Researcher: How does a binder cover a patch of aromatic and aliphatic side chains while also accommodating the arginines, histidine and backbone groups around it? That is the problem posed by this site on a PD-(D/E)XK nuclease family protein from Gammaproteobacteria. The binder is a nanobody, numbered sequentially rather than by an antibody scheme.

Target sequence: RAQRRDELEFYFPLARIEAATLNRLLEATTLAAEAAALRFDAVEGVLKGYIDLVFEHAGRFYLADYKSNWLGATAADYAPAALRAAMAEHRYDLQYLVYTVALHRYLRLRVPDYDYERHFGGVYYLFLRGMAPGQGDAGIYFDRPPASLVRALEAALCGGA

Starting nanobody: QVQLQESGGGLVQAGGSLRLSCAASGTGFVTLSSGWYRQAPGKQREWVAGIDFGGRLNYADFVKGRFTISRDNAKNTVFLQMNSLKPEDTAVYYCNRLIVYNGRIEYPWGKGTQVTVSS

Backbone model:
């Protein structure tokens, strides 16, 4: 009903997945050049989490995540390259891809004639310490993952379902 | 506080054109998405066009091809160029923005501008 929803909970059974599978998928992200490969033994079980904010505007749905990370004292420390480095260091591309899969599955059930390219607008990561008057786009990270990557990750996480 | 003001509405004959503007005033905000909406008497408000943070455009099916949304970031203004106007386009047109202000997502609306298309 509302144009926004705070802390959207998601839950799905996690198919057995290996680091190599995720690393191959993450090569398609905008952060691939900056990020270190994941290292872990294969995992399975349940993937549960919360998306900080989901909102609809101008015909599209977005998700947003608020970050309080301290990256430095000046606006330059929150410029696009600095944000990419911080996002890559924490592998937030994996985080927002998982969030995007969750929202994609949610919208598929609720939006008539749902189409990812029509209805999904993208992801905002908002670094609050870098957003101040007169600082332009400092502190704002935006991405819209390609539909093929979202579908591939959904298949890997959810066992092809 | 962020305030939105539409302008450029008026009376125009069918087939004519109008250019709507939406200026944003205030400081300390960043626009993540801008949209135009309209509401005819007795009808629900409906989305018309949008432009997102990265500049990607989006249009409702009923106006695609006749209307163009654009923006001027230096003037903090969003435009709607409306061509080939039809009597069915008669409505109050509103702009709405998705913004970040003081660390919060907000959705300010403008007050609207009347567009009347005569046959």
């Amino acid at each position: 009903r509302a144009q926004r929803r705070d802390e959207l909970e998601f839950y799905f059974p996690l198919a057995r997945i290996e680091a190599a599978t995720l690393n191959r998928l993450l090569e398609a992200t905008t952060l691939a050049a900056e990020a270190a490969a994941l290292r872990f033994d294969a995992v399975e079980g349940v993937l549960k989490g919360y998306i900080d904010l989901v909102f609809e505007h101008a015909g599209r749905f977005y998700l947003a995540d608020y970050k309080s990370n301290w990256l430095g004292a000046t606006a330059a420390d929150y410029a696009p390259a600095a944000l990419r480095a911080a996002m890559a260091e924490h592998r937030y591309d994996l985080q927002y891809l998982v969030y995007t899969v969750a929202l994609h599955r949610y919208l598929r059930l609720r939006v008539p004639d749902y189409d990812y390219e029509r209805h999904f607008g993208g992801v905002y990561y908002l670094f609050l310490r870098g957003m101040a008057p007169g600082q332009g786009d400092a502190g704002i990270y935006f991405d819209r993952p390609p539909a093929s990557l979202v579908r591939a990750l959904e298949a890997a996480l959810c066992g092809g379902a | 506080q962020v305030q939105l003001q539409e302008s450029g509405g008026g009376l125009v004959q069918a087939g004519g054109s109008l250019r709507l503007s939406c200026a944003a005033s205030g400081t300390g905000f960043v626009t993540l998405s801008s949209g135009w909406y309209r509401q005819a008497p007795g009808k629900q408000r409906e989305w018309v066009a949008g432009i997102d943070f990265g500049g990607r455009l989006n249009y409702a099916d009923f106006v695609k091809g006749r209307f163009t949304i654009s923006r001027d970031n230096a003037k903090n203004t969003v435009f709607l160029q409306m061509n080939s106007l039809k009597p069915e386009d008669t409505a109050v047109y509103y702009c709405n923005r998705l913004i970040v202000y003081n660390g919060r997502i907000e959705y300010p609306w403008g007050k609207g501008t009347q567009v009347t298309v005569s046959s």

Modeller: All structures and binding effects here are computed, and only experiments could confirm them. Each trial is compared with the parent sequence, meaning the best design so far.

Researcher: Is R97S a gain or a loss for binding, in your view?

Modeller: Seemingly neither; the prediction is a wash. The binder's CDR3 residue Arg97 only grazes target His57, and serine does the same. Elsewhere, binder Asn58 loses its hydrogen bond to the target's Ala58 backbone and binder Val100 leaves target Leu126, at no apparent cost. The parent sequence stays.

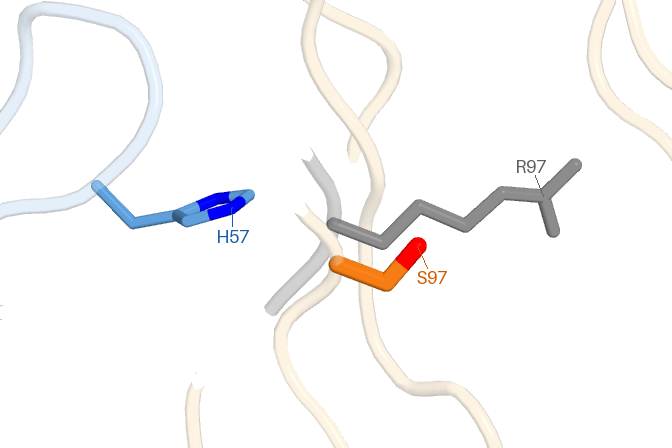
R97S beside target His57, with the old side chain in gray, the new one in orange and target residues in blue. Each close-up shows one of several predicted models, with close polar atoms joined by dashes; only those that persist from model to model count as bonds in the text.

Researcher: Does F53Y reduce binding to the target?

Modeller: Yes, predicted binding falls sharply. Phe53, in the binder's CDR2, rests against target Tyr124, Asp137, Ile140 and Phe142. The tyrosine variant cannot be placed reliably, so its contacts are unknown. This largely hydrophobic spot may have neither room nor a partner for the added hydroxyl. Phenylalanine stays.

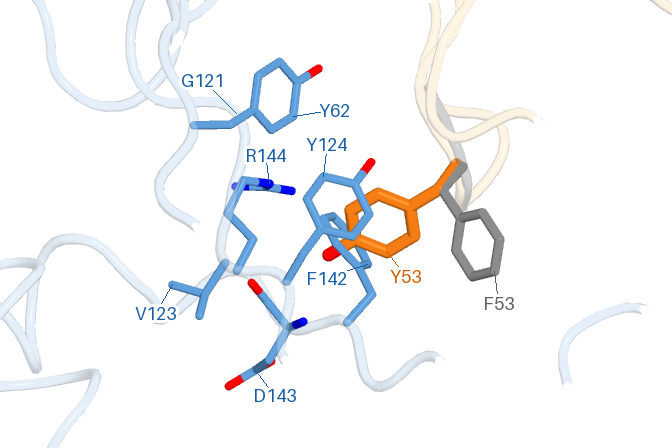
F53Y laid onto the earlier design's pose, with target residues including Tyr62, Tyr124 and Phe142.

Researcher: What happens to binding if I introduce G50Y?

Modeller: It is predicted to decrease greatly. The binder's Gly50, in CDR2, makes only glancing contact with target Ala58, and tyrosine leaves no dependable model of the complex. Glycine may let the target's loop come close, where a large ring would obstruct it. The mutation is dropped.

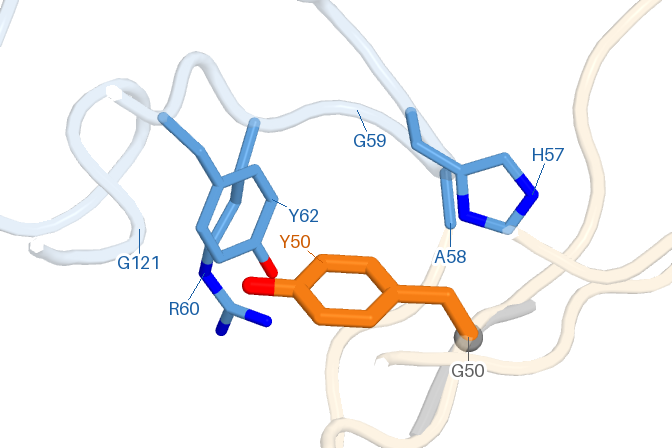
G50Y superimposed on the earlier design's pose, near target His57, Ala58, Gly59 and Arg60.

Researcher: I only have budget for variants that improve binding. Does D52Y+F53A qualify?

Modeller: It doesn't; predicted binding goes down. In the binder's CDR2, Asp52 lies at the edge of target Arg60, Tyr62 and Phe142, beside the well-packed Phe53. The pair adds a ring at one position and removes one from the next, and the resulting pose is uncertain. Either could be responsible, and neither is kept.

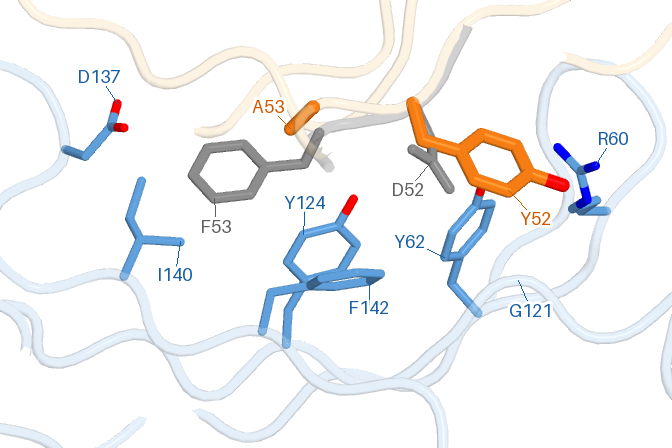
D52Y+F53A laid onto the earlier design's pose, with target Arg60, Tyr62, Tyr124, Ile140 and Phe142.

Researcher: Is G35Q+F53R neutral as far as binding goes?

Modeller: No, it is predicted to be very detrimental. The binder's Gly35, in CDR1, just brushes target His57 and Ala58, while Phe53 covers the Tyr124 patch. No reliable pose emerges. Glutamine could crowd the interface, and arginine brings charge to a mostly nonpolar surface, but their effects cannot be separated. Both are discarded.

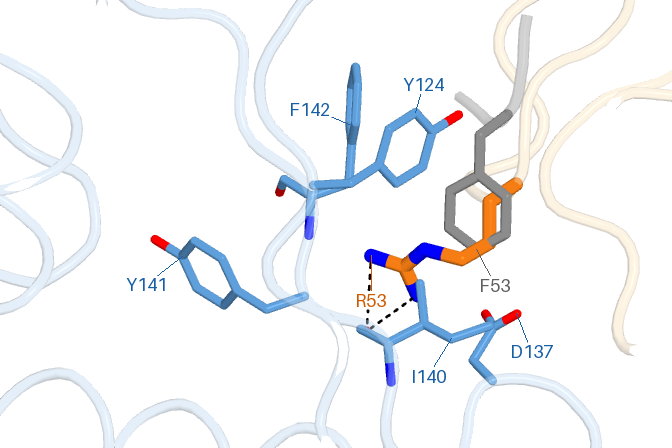
The F53R mutation with target Tyr124, Asp137, Ile140 and Phe142.

Researcher: Would you call G28K+S33Q a gain or a loss?

Modeller: A loss, by prediction. Both sit in the binder's CDR1, where Gly28 skims target Pro133 and Ser33 hydrogen-bonds to and nestles against target His57. The variant's placement is unresolved. Glutamine may be too long to reproduce serine's close contact, though lysine could contribute too. The parent sequence stands.

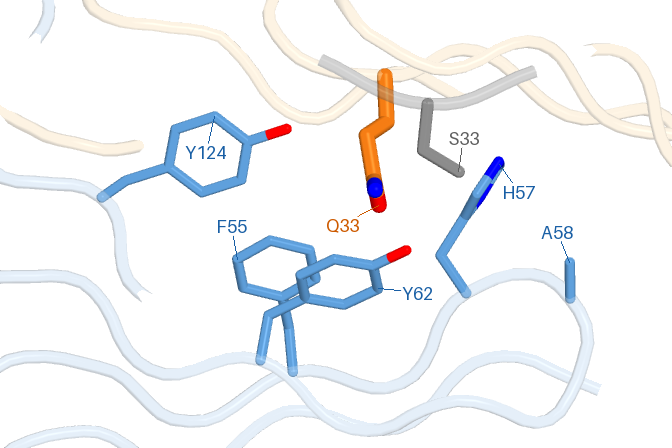
The S33Q mutation near target Phe55, His57, Ala58 and Tyr62.

Researcher: Does G50S reduce binding?

Modeller: Yes, it is expected to, though less than tyrosine does. Again there is no trustworthy pose to compare with binder Gly50's light touch on target Ala58. Since even serine costs something, I infer that this position needs glycine's minimal size or its backbone freedom. Glycine remains.

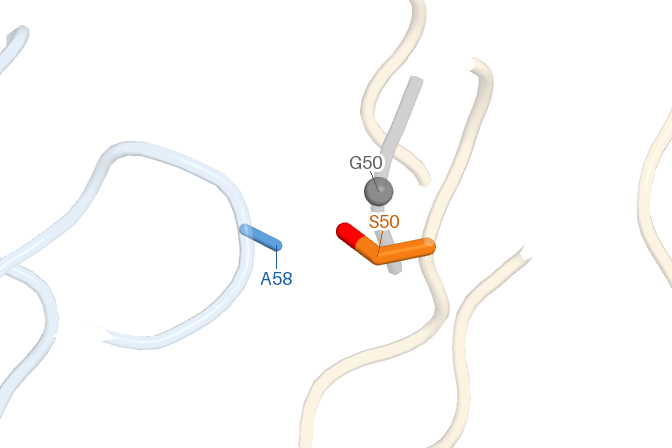
G50S next to target Ala58.

Researcher: I'm planning to introduce D52L. What happens to binding?

Modeller: Predicted binding decreases steeply, and the complex cannot be modelled with confidence. Binder Asp52 has only marginal contact with target Arg60, Tyr62 and Phe142, so direct contacts hardly explain this. Its carboxylate may complement the nearby arginine or help shape CDR2, which neither leucine nor the earlier tyrosine would reproduce. Aspartate stays.

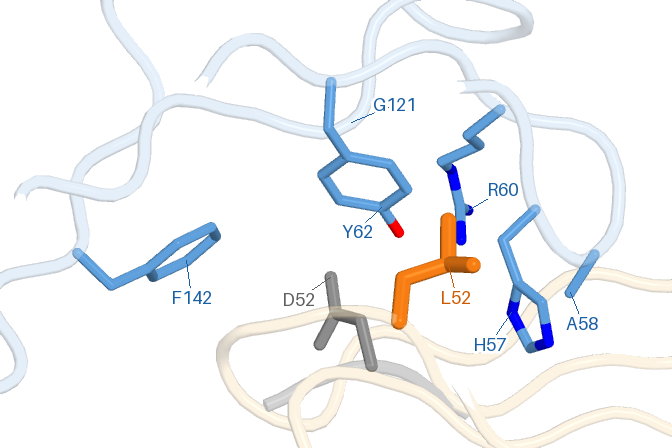
D52L superimposed on the earlier design's pose, with target Arg60, Tyr62 and Phe142.

Researcher: Does S33D qualify as an improvement?

Modeller: It doesn't; computed binding goes down. Binder Ser33 offers target His57 a compact hydrogen-bonding partner. Aspartate can pair with histidine in principle, but this variant has no well-defined pose. Like glutamine, it is larger than serine, and its charge may be costly to shield from water. It is not adopted.

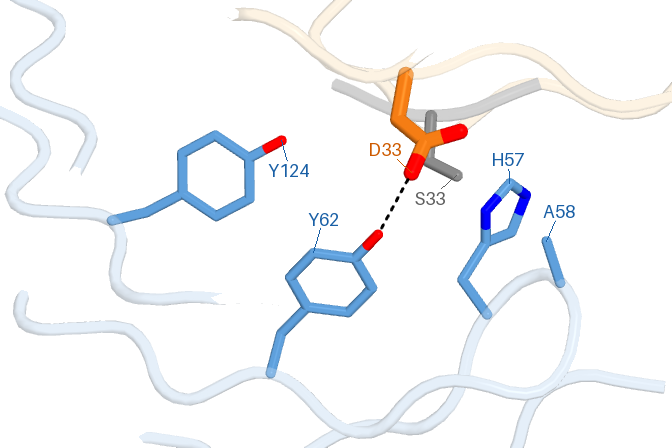
S33D with target His57, Ala58, Tyr62 and Tyr124.

Researcher: Is S34F a neutral change?

Modeller: No, it is predicted to be detrimental. The binder's Ser34, in CDR1, has little contact with neighbouring target His57 and Ala58, and phenylalanine leaves the binding geometry uncertain. The ring might disturb the nanobody's own packing or displace the residues facing His57. The parent sequence is still the starting design.

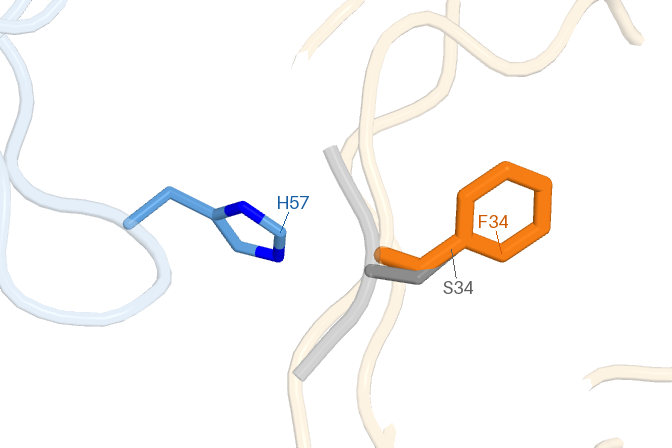
S34F near target His57.

Researcher: In your view, is G103R a gain or a loss?

Modeller: Seemingly a large gain in predicted binding. Gly103, in the binder's CDR3, grazes target Tyr66 and Leu128. Arginine grazes these and Met131 as well, which is too little to explain the effect. Replacing glycine may steady the loop, and the long side chain can reach farther across the target. G103R joins the parent sequence.

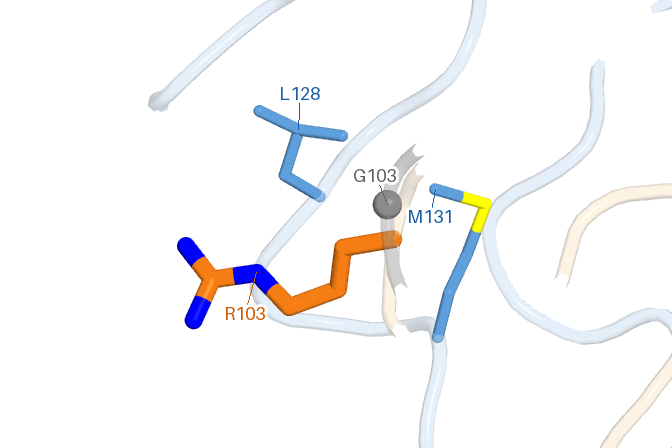
G103R beside target Leu128 and Met131.

Researcher: Does L98F+Y107Q reduce binding to the target?

Modeller: No, it increases predicted binding. In the binder's CDR3, Phe98 lies against target Phe55 and His57 as leucine does, but offers them an aromatic face. Gln107 trades tyrosine's packing on target Arg4 for a hydrogen bond to Gln3.

Elsewhere, binder Leu32 gains target Phe55 and loses Ile140, binder Asp52 now touches and hydrogen-bonds to target Tyr62, and binder Ile105 leaves target Leu126. The interface seems to resettle, and neither mutation can take sole credit. Both enter the parent sequence.

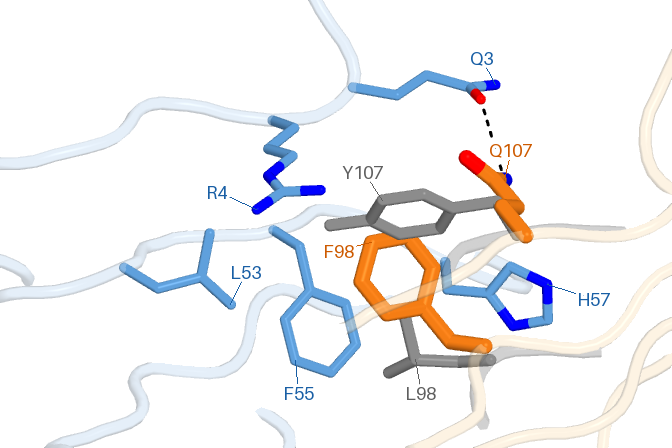
L98F+Y107Q with target Gln3, Arg4, Leu53, Phe55 and His57.

Researcher: What happens to binding with V30T+N102R?

Modeller: It decreases in the prediction. The binder's Val30, in CDR1, sits against target Ile140. Threonine keeps that contact and adds a hydrogen bond to the target's Gly136 backbone. Binder position 102, in CDR3, has no lasting contact as either asparagine or arginine. The contacts offer no clear cause, and the pair is dropped.

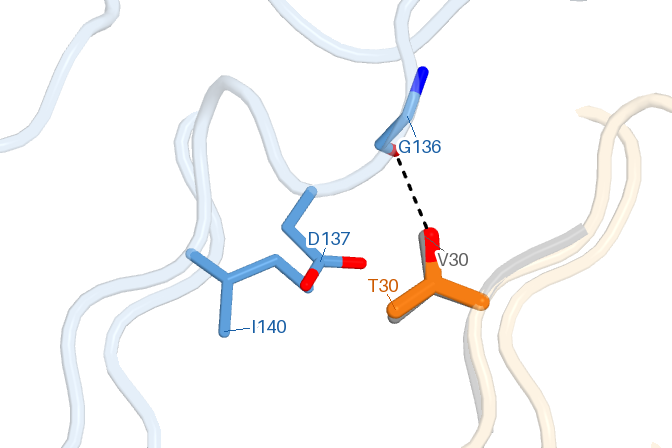
The V30T mutation with target Gly136, Asp137 and Ile140.

Researcher: If my budget covers only better binders, does N58P qualify?

Modeller: It doesn't; predicted binding goes far down. The binder's Asn58, in CDR2, hydrogen-bonds to the target's Ala58 backbone and leans on Arg60. Proline retains only the Arg60 contact. Binder Leu57 also loses its backbone hydrogen bond to target Arg60, and binder Arg56 its bond to the target's Glu117 backbone. Binder Leu32 leaves target Phe55, while CDR3 picks up packing on target Ala2 and Leu126.

The Asn58 bond also disappears with R97S, without a predicted penalty, so I suspect the larger cost is proline distorting this stretch of backbone. Asparagine stays.

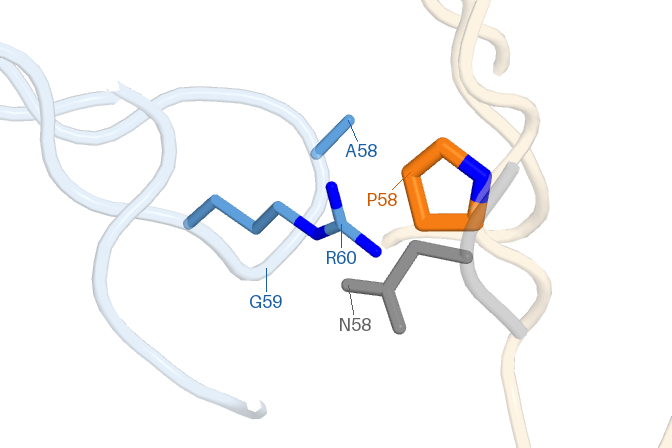
N58P beside target Ala58, Gly59 and Arg60.

Researcher: Is N96K+I105T neutral for binding?

Modeller: No, it is predicted to be strongly detrimental. In the binder's CDR3, Asn96 hydrogen-bonds to target His57. Lysine instead bonds to target Gln3, holding His57 through its backbone and by packing. Binder Ile105 rests on target Arg4, Leu53 and Tyr66; threonine still packs against the latter two and forms hydrogen bonds with Arg4 and Tyr66.

Binder Val30 and Leu32 gain some packing, but Leu32 loses target Phe55, Asp52 loses its bond to target Tyr62, and Arg56 comes off target Arg60. The new polar contacts may not repay their desolvation and these shifts. The blame cannot be divided, and neither mutation is kept.

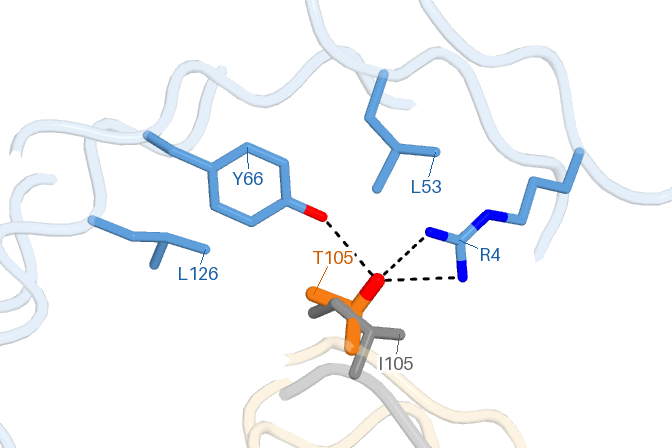
The I105T mutation with target Arg4, Leu53, Tyr66 and Leu126.

Researcher: Do you see R104I as a gain or a loss?

Modeller: Neither; predicted binding is about the same. The binder's Arg104, in CDR3, has no persistent contact with the target, and nor does isoleucine. That probably explains why exchanging a charge for a hydrophobic group matters so little. The parent sequence is unchanged.

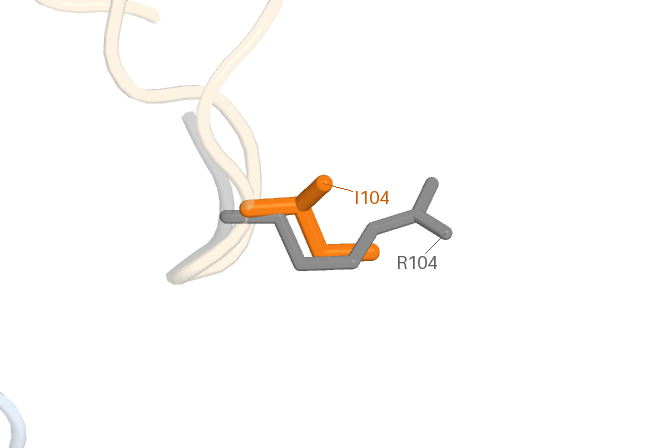
R104I, with no target residue close enough to be drawn.

Researcher: Does N102R alone reduce binding?

Modeller: No, predicted binding holds, and the parent sequence stays. Neither asparagine nor arginine engages the target steadily from this binder position. That points to V30T as the likelier cost in the earlier pair, perhaps because a hydroxyl suits target Ile140 less than a methyl does, although V30T is never tried alone.

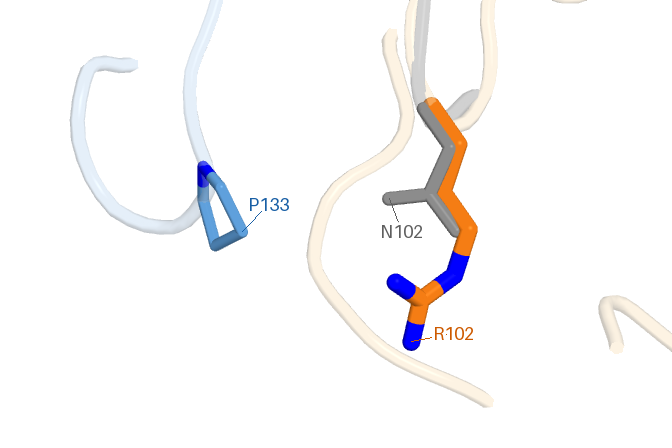
N102R near target Pro133.

Researcher: Which design is best overall?

Modeller: The one carrying L98F+G103R+Y107Q, with far better predicted binding than the start and a confidently modelled interface. In this model, binder Arg103 lies against target Leu128 and hydrogen-bonds to its backbone, and framework Asp61 forms a salt bridge with target Arg118.

Final nanobody: QVQLQESGGGLVQAGGSLRLSCAASGTGFVTLSSGWYRQAPGKQREWVAGIDFGGRLNYADFVKGRFTISRDNAKNTVFLQMNSLKPEDTAVYYCNRFIVYNRRIEQPWGKGTQVTVSS

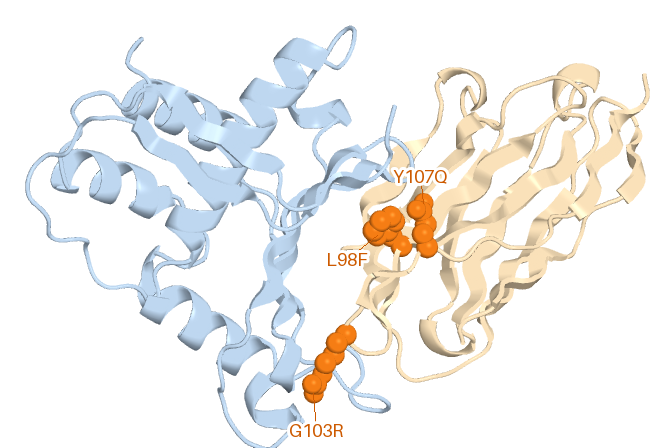
The whole final complex, with the target in pale blue, the binder in pale orange and side chains that differ from the start as orange spheres.

Researcher: What does this target want from a binder?

Modeller: The predictions favor nonpolar side chains over its exposed strands. Binder Phe53 covers target Tyr124, Ile140 and Phe142, with Val30 and Leu32 alongside. Binder Phe98 meets target Phe55 and His57, Val100 meets Leu126 and Met131, and Ile105 meets Leu53 and Tyr66.

They also favor compact polar partners: binder Ser33 and Asn96 for target His57, Asp52 for Tyr62, and Asn58 with an undistorted CDR2 backbone along the target's Ala58 to Arg60 loop. Arginine at binder position 103 gives the clearest predicted gain, and Gln107 is favored together with Phe98. Binder positions 97, 102 and 104 tolerate the substitutions tried.

The predictions argue against any side chain at binder position 50, extra bulk at 33 or 34, leucine at 52, proline at 58, and even one added hydroxyl on Phe53. Extra hydrogen bonds do not by themselves improve predicted binding here, and both variants that put threonine in place of a packed aliphatic residue fare worse.